# Fitting a nanobody to a Paenibacillus LigA-related protein

How do you grip a helical surface where oily and charged side chains lie side by side? Burying hydrocarbon pays only if the shapes fit, and stripping water from a charge costs energy unless a polar partner takes its place. That is the problem posed by our target, a DNA ligase LigA-related protein from Paenibacillus.

Here is the target: MTSRNDDFLTVATIMQRRRQFLVHSFLYYVLDESFISDGQFNDWCRELIQLQADHPDLCADLPYHELTKNLNTDFSAEAMGIGKSDYPLPIVSAALFTLHQHKKSKTAFKNFAEKYGYGLES

And here is our starting binder, a 117-residue nanobody: QVQLVESGGGLVQAGDSLRLSCAASGRTFSFFAEGWFRQAPGKERERVASISSATGKTDYADSVKGRFTISRDNAKRTLYLQMNTLKPEDTAVYYCAAIDEFAGIYWGQGTQVTVSS

Predicted structure:
């Protein structure tokens, strides 16, 4: 493990970009929802690809490694074979919660998630 | 919302010891990793020490190995930095930092450590 200052911050950024990829891929491919631009999503994916190429020794121990290690310039979870059932529950919950907030829904989160077919506790 | 608050800084002489504390407050929190950073005037902020919450593994900047020890008291929700054999070069504002399980990064506001020769 390197002792350089940027490893701590690099870990945080990799973790964040992995979550962003999975959350917004779930929204787009599973829920048919999108509220960030394709440009923003693509920029996050390019950064993640670069970070994982530059820091392979950091990546294996970080959350969601198996789901994200083969991300390529298609930026497509569907092309990577990530189907509806492959998304971890924390990602699904985060995605639905973020969508709930984005839509400024007054429906209780549980009822909101049920409209998309998910029985999630709030 | 998590707040990190450092304490224990001050003015000391070369060779002295100090123990910094970083108290975490907020609702329930779970950290993936925690660390101490420092920034001297006119210099970039640098990592001093880090600890993994999952494994307990620690890592140190070369400049502090053997002199500084990072530790965590989970019952008190407090991160510590024991700084022994302090040198004037250790003079800086010291910050604690944490990465939560959702990839959020939190920073304390810093505590000044000044080591006179």
């Amino acid at each position: 493990m390197t002792s350089r200052n940027d490893d701590f911050l690099t870990v945080a950024t990799i973790m964040q970009r992995r979550r962003q990829f999975l959350v917004h891929s779930f929204l787009y491919y599973v829920l048919d929802e999108s509220f960030i631009s394709d440009g923003q999503f693509n920029d996050w994916c390019r950064e993640l690809i670069q970070l994982q190429a530059d820091h392979p020794d950091l990546c294996a121990d970080l959350p969601y490694h198996e789901l994200t290690k083969n991300l390529n310039t298609d930026f497509s979870a569907e092309a990577m074979g990530i189907g509806k059932s492959d998304y971890p529950l924390p990602i699904v919950s985060a995605a639905l919660f973020t969508l709930h907030q984005h839509k400024k829904s007054k429906t209780a989160f549980k009822n909101f998630a049920e409209k998309y077919g998910y029985g999630l506790e709030s | 919302q998590v707040q990190l608050v450092e304490s224990g800084g001050g003015l000391v002489q070369a060779g002295d010891s100090l123990r910094l504390s970083c108290a975490a407050s907020g609702r329930t929190f779970s950290f993936f990793a925690e660390g101490w950073f420092r920034q001297a005037p006119g210099k970039e902020r640098e990592r001093v020490a880090s600890i993994s919450s999952a494994t307990g593994k620690t890592d140190y900047a070369d400049s502090v190995k053997g002199r500084f020890t990072i530790s965590r008291d989970n019952a008190k929700r407090t991160l510590y930095l024991q700084m022994n054999t302090l040198k004037p070069e250790d003079t800086a504002v010291y910050y604690c930092a944490a990465i939560d399980e959702f990839a959020g990064i939190y920073w304390g506001q810093g505590t000044q450590v000044t080591v006179s020769s």

All the structures and binding effects we discuss are computed predictions, with no experimental measurement behind them. Numbering runs sequentially along each chain.

At the start, the binder's framework Phe37 and CDR3 residues Ala97, Ile99 and Ile105 gather around target Phe8, while Phe32 in CDR1 rests on target Met15, Leu62 and Pro63. Each variant comes from the best binder so far, which we call the parent.

## 1. S52Y+K57R+I99V

In silico, S52Y+K57R+I99V should raise affinity for the target. In CDR2, neither Ser52 nor Lys57 has a steady partner. Now Tyr52 lies against target Leu58 and Asp61, and Arg57 forms a salt bridge with that aspartate. In CDR3, the shorter Val99 keeps target Phe8 and Ala12 and trades Met15 for Val11. Framework Arg47 also pairs with target Asp7. Engaging CDR2 plausibly helps, though we cannot divide the credit. All three mutations carry forward.

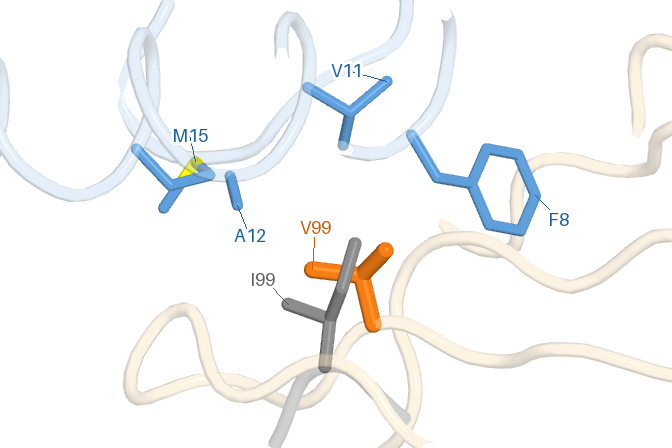
Binder mutation I99V, with the old side chain gray, the new one orange, and target Phe8, Val11, Ala12 and Met15 blue. The close-ups each come from a single predicted structure, whose polar contacts are dashed; the text counts only contacts that most of the models share.

## 2. S50Q+R57L+A103Y

If S50Q+R57L+A103Y is introduced, binding is predicted to weaken sharply. In the parent, CDR2's Ser50 touches target Phe8, Arg57 pairs with target Asp61, and CDR3's Ala103 meets target Ala12. Leucine cannot keep that salt bridge, and the other mutations may crowd the helix. The variant has no reliable pose, so this is inference. We keep the parent.

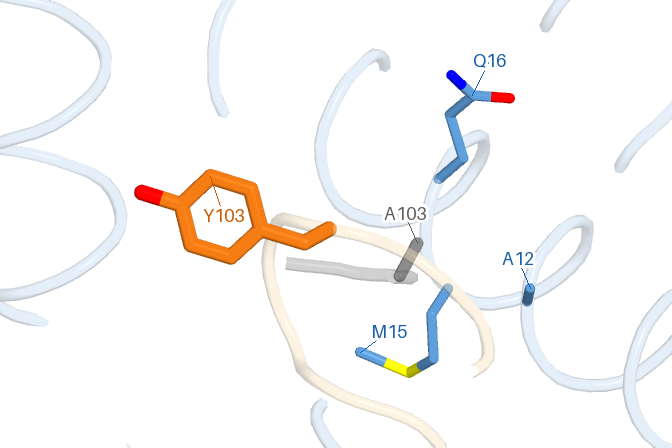
A103Y, laid onto the parent's pose beside target Ala12, Met15 and Gln16.

## 3. Y52D+I105F

The Y52D+I105F variant's affinity is estimated to be far lower than the parent's. No dependable pose emerges, so we reason from the old contacts. Replacing binder Tyr52 with aspartate puts a negative charge near target Asp61, which may repel it. In CDR3, phenylalanine may fit poorly where Ile105 meets target Leu9 and Ala12.

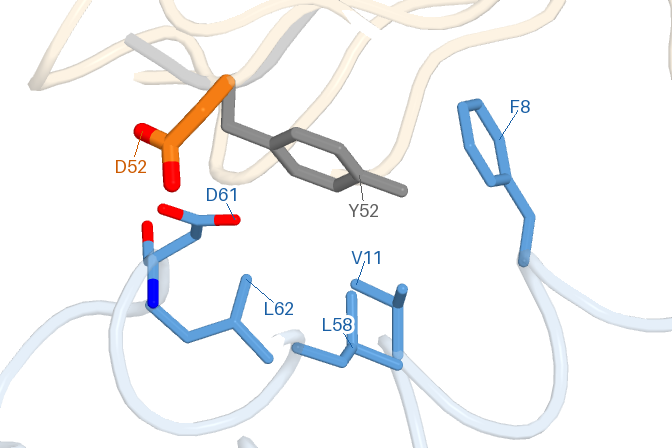
Y52D, placed in the parent's pose near target Leu58, Asp61 and Leu62.

## 4. F29V+F32L

For F29V+F32L, the computed result is a gain in binding over the parent. Both positions are in CDR1, and 29 has no steady target contact before or after. Binder Leu32 keeps target Met15 and Pro63 and adds Leu62, perhaps because a branched chain nests there better than a flat ring. The pose also shifts: binder Tyr52 reaches target Val11, and binder Arg57 takes over from Arg47 in pairing with target Asp7. This becomes our parent.

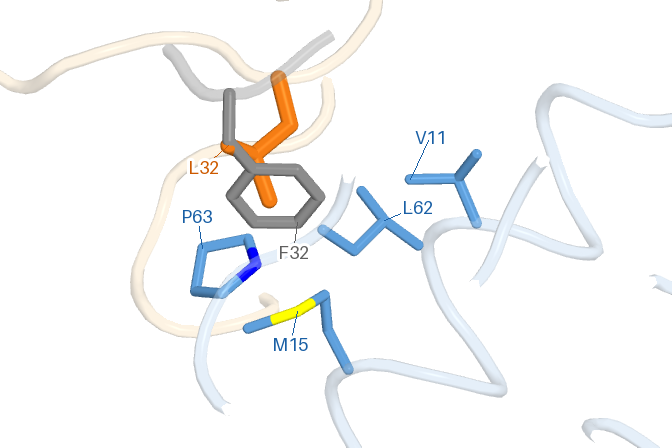
F32L beside target Val11, Met15, Leu62 and Pro63.

## 5. G35A+Y52N+E101L

In silico, G35A+Y52N+E101L should lower affinity greatly. The parent's Tyr52 lies across target Asp7, Phe8 and Val11 and hydrogen-bonds to the Phe8 backbone; asparagine is probably too short to do all that. Gly35 in CDR1 only grazes target Phe8, and Glu101 in CDR3 just brushes target Met15 and Arg19. The variant cannot be placed with confidence, so the cause stays open.

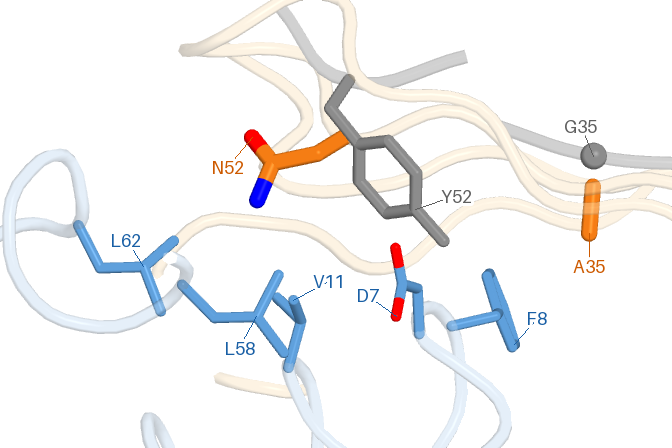
Y52N and G35A with target Asp7, Phe8, Val11, Leu58 and Leu62.

## 6. S30I+A33I+F102Y

With S30I+A33I+F102Y in the binder, binding is expected to improve. In CDR1, Ala33 touches only target Phe8, whereas Ile33 also reaches Val11, plausibly filling a hydrophobic gap. Binder Tyr52 exchanges target Val11 for Leu58, and binder Arg57 loses its bridge to target Asp7. Binder position 30 still has no steady partner, and Tyr102 in CDR3 rests on target Arg19 as phenylalanine does. No mutation is isolated, and all three enter the new parent.

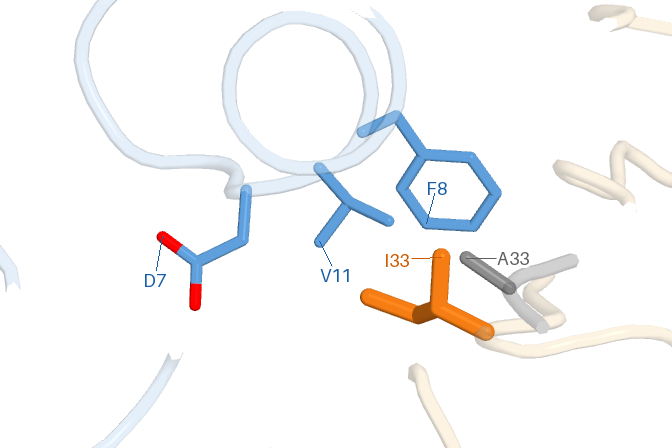
A33I next to target Asp7, Phe8 and Val11.

## 7. I33A+S50W+T55D

The affinity of I33A+S50W+T55D is estimated to fall far below the parent's. Without a trustworthy pose, we have only suspects. Binder Ala33 gives up the carbons that reach target Val11. In CDR2, Trp50 brings great bulk where serine skims target Phe8, and Asp55 brings like charge where threonine skims target Asp61.

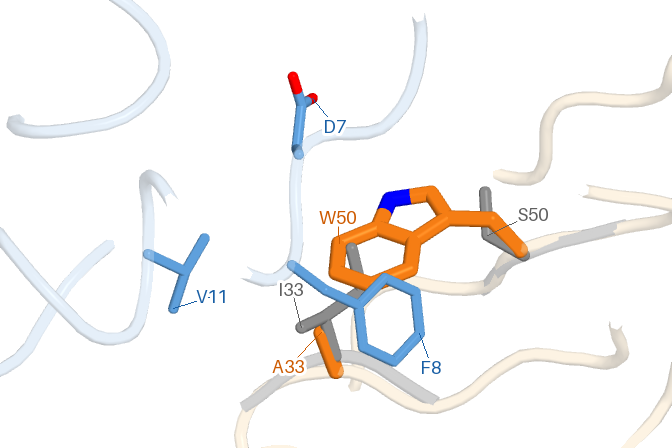
I33A and S50W, overlaid on the parent's pose with target Asp7, Phe8 and Val11.

## 8. G35A+S50M+Y52F

When we examine G35A+S50M+Y52F, the predicted result is a large loss of binding relative to the parent. Binder Phe52 meets target Val11, Asp61 and Leu62, but lacks the tyrosine's hydrogen bond to target Asp7. Binder Ala35 now presses on target Phe8, which Met50, like serine, hardly reaches. Binder Leu32 loses target Val11 and Leu62. New polar contacts elsewhere apparently do not compensate.

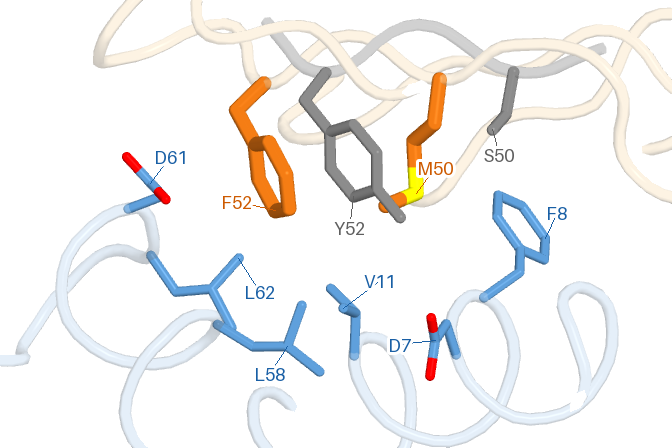
Y52F and S50M among target Asp7, Phe8, Val11, Leu58, Asp61 and Leu62.

## 9. S53M+A54K

In silico, S53M+A54K should lower affinity. In CDR2, position 53 makes no steady contact either way, and Lys54 leans on target Asp61 as alanine does. You might expect a salt bridge there, but none appears. Binder Arg47 adds a contact with target Asn5. These contacts do not explain the loss.

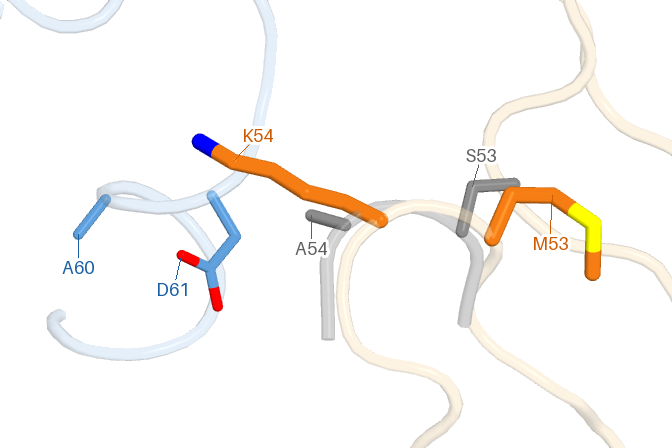
A54K and S53M near target Ala60 and Asp61.

## 10. E34M+G35I

If we introduce E34M+G35I, modelled binding weakens greatly. In CDR1, Met34 loses the glutamate's faint touch on target Phe8, while Ile35 sits directly against that ring. The pose shifts, separating binder Ile33 from target Phe8 and binder Leu32 from target Val11. Although other contacts form, bulk at 35 seems to disturb the existing fit.

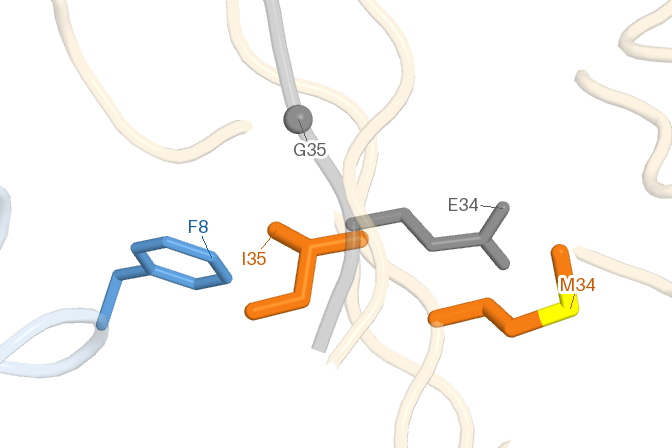
G35I and E34M with target Phe8.

## 11. L32V+Y52L+V99T

The L32V+Y52L+V99T variant's estimated affinity is lower than the parent's. Binder Val32 keeps only target Pro63, losing Val11, Met15 and Leu62. Binder Leu52 gives up the hydrogen bond to target Asp7 and scarcely reaches the surface. The binder's more polar Thr99 keeps target Ala12 but trades Phe8 and Val11 for Met15. Thinner hydrophobic coverage is a likely explanation.

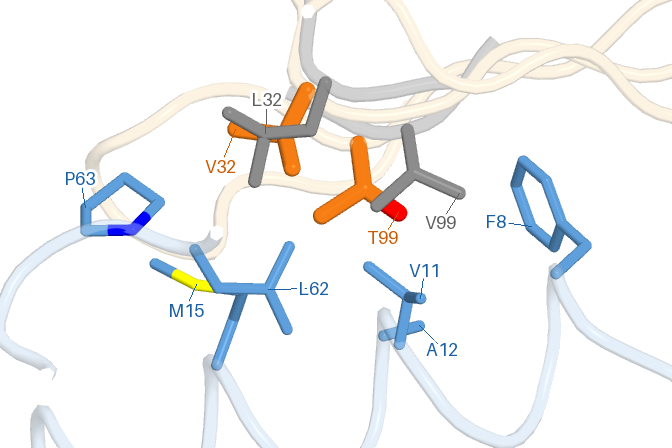
L32V and V99T facing target Phe8, Val11, Ala12, Met15, Leu62 and Pro63.

## 12. I33M+A97M+A98M

For I33M+A97M+A98M, predicted binding shows a large loss against the parent. The parent's Ile33 and Ala97 both contact target Phe8, and Ala98 in CDR3 lies just within its reach. Three long methionines may overfill this space, though there is no credible pose in which to check.

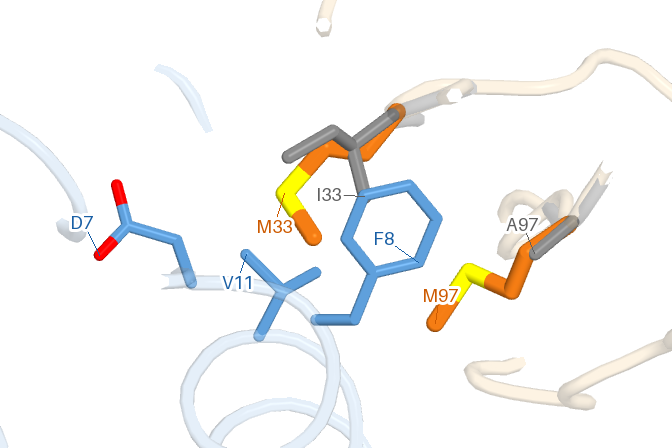
I33M and A97M, set onto the parent's pose by target Asp7, Phe8 and Val11.

## 13. L32I+Y52G+I105F

In silico, L32I+Y52G+I105F should reduce affinity sharply. Binder Ile32 keeps target Val11, Met15 and Pro63 but misses Leu62. Binder Gly52 has no side chain to offer target Asp7 or Leu58. In CDR3, position 105 moves from target Ala12 to Phe8, and Val99 loses target Val11. Removing the tyrosine is the most drastic change, but the others may contribute.

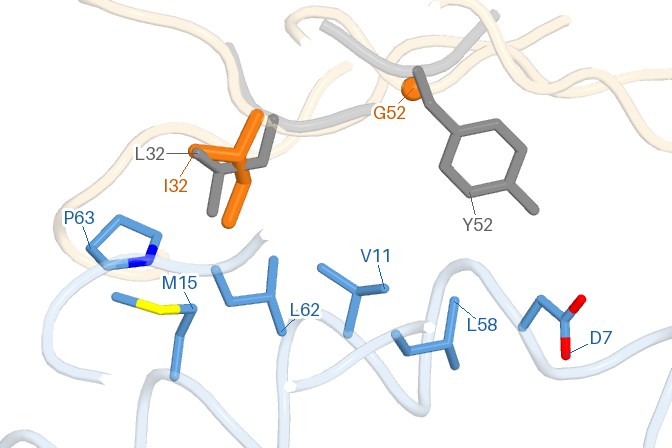
L32I and Y52G with target Asp7, Val11, Met15, Leu58, Leu62 and Pro63.

## 14. Y52N+V99L+A103P

If Y52N+V99L+A103P is introduced, we expect much weaker binding. In CDR3, Leu99 retains target Phe8, Val11 and Ala12, and Pro103 retains target Met15 and Gln16. Binder Asn52, however, loses target Asp7 and Leu58 and merely brushes Asp61. That points toward the missing tyrosine, although proline could also strain the loop.

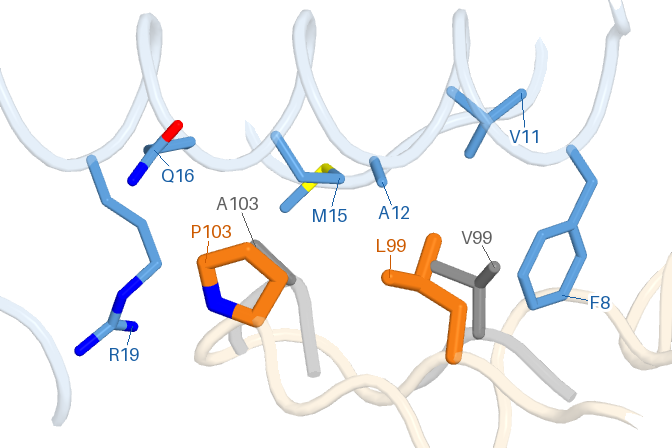
V99L and A103P along target Phe8, Val11, Ala12, Met15, Gln16 and Arg19.

## 15. G35P+S50G+A54D

The affinity of G35P+S50G+A54D is estimated to be far below the parent's. Binder Pro35 presses on target Phe8, Gly50 loses its faint contact with that ring, and the nanobody adopts a different pose. Binder position 54 leaves target Asp61, with the new aspartate hydrogen-bonding to target Tyr64 and touching Pro90. Charge repulsion or a distorted backbone could drive the move.

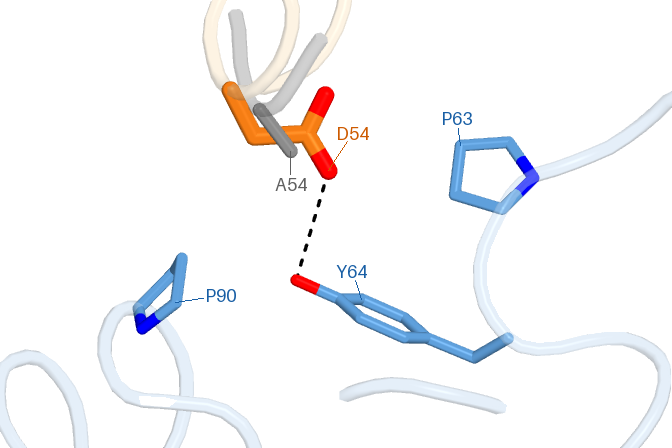
A54D near target Pro63, Tyr64 and Pro90, with the parent laid onto the variant's pose.

## 16. L32S+T55I+E101M

For L32S+T55I+E101M, the computed result is a large loss of binding relative to the parent. Binder Ser32 abandons the hydrophobic patch that leucine covers and only grazes target Gln16 and Arg19. In this different pose, binder Ile55 meets target Pro63 and Tyr64, while binder Met101 meets target Arg19, Val23 and Thr98. These fresh contacts apparently cannot replace the old ones, and the parent stays.

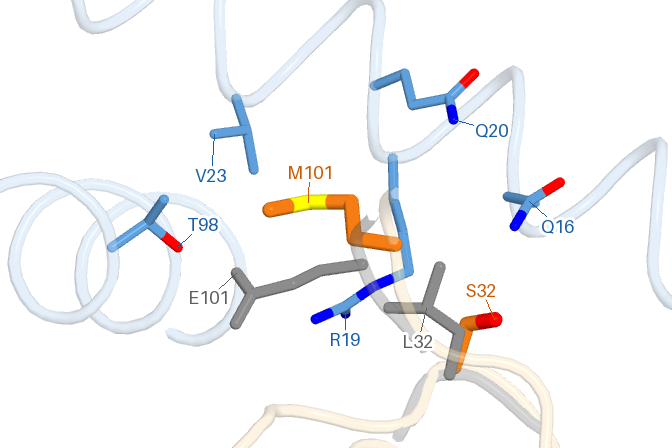
E101M and L32S by target Gln16, Arg19, Gln20, Val23 and Thr98, with the parent laid onto the variant's pose.

## What this target wants

The best design is variant 6, carrying F29V+S30I+F32L+A33I+S52Y+K57R+I99V+F102Y. Its interface is modelled with confidence, and its predicted binding is far better than the starting nanobody's.

Here is its sequence: QVQLVESGGGLVQAGDSLRLSCAASGRTVIFLIEGWFRQAPGKERERVASIYSATGRTDYADSVKGRFTISRDNAKRTLYLQMNTLKPEDTAVYYCAAVDEYAGIYWGQGTQVTVSS

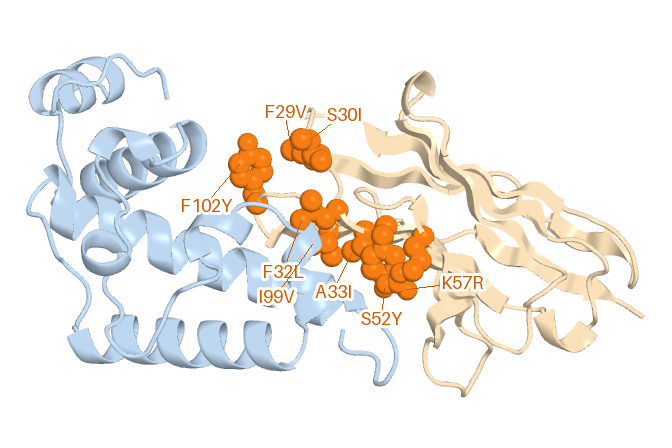
The final complex, with the target pale blue, the binder pale orange, and side chains that differ from the start as orange spheres.

Because mutations always come in groups, our lessons about single positions are inferences. The predictions favor a fitted hydrophobic cradle for target Phe8, built from binder Ile33, Phe37, Ala97 and Val99, with Gly35 leaving room. Beside it, they favor binder Leu32 spanning target Val11, Met15, Leu62 and Pro63.

At the edge, they favor tyrosine at binder position 52, offering a hydrogen bond to target Asp7 and a ring to target Leu58; every variant that replaces it fares worse. The binder completes the rim with Ala54 on target Asp61, Tyr102 on target Arg19, Ala103 on target Met15 and Gln16, and Ile105 on target Ala12.

The predictions argue against replacing binder Gly35 or Ser50, crowding target Phe8, shortening binder Leu32, or placing acids near target Asp61. On this surface, they favor medium-sized aliphatic side chains at the center and tyrosines where oil meets charge.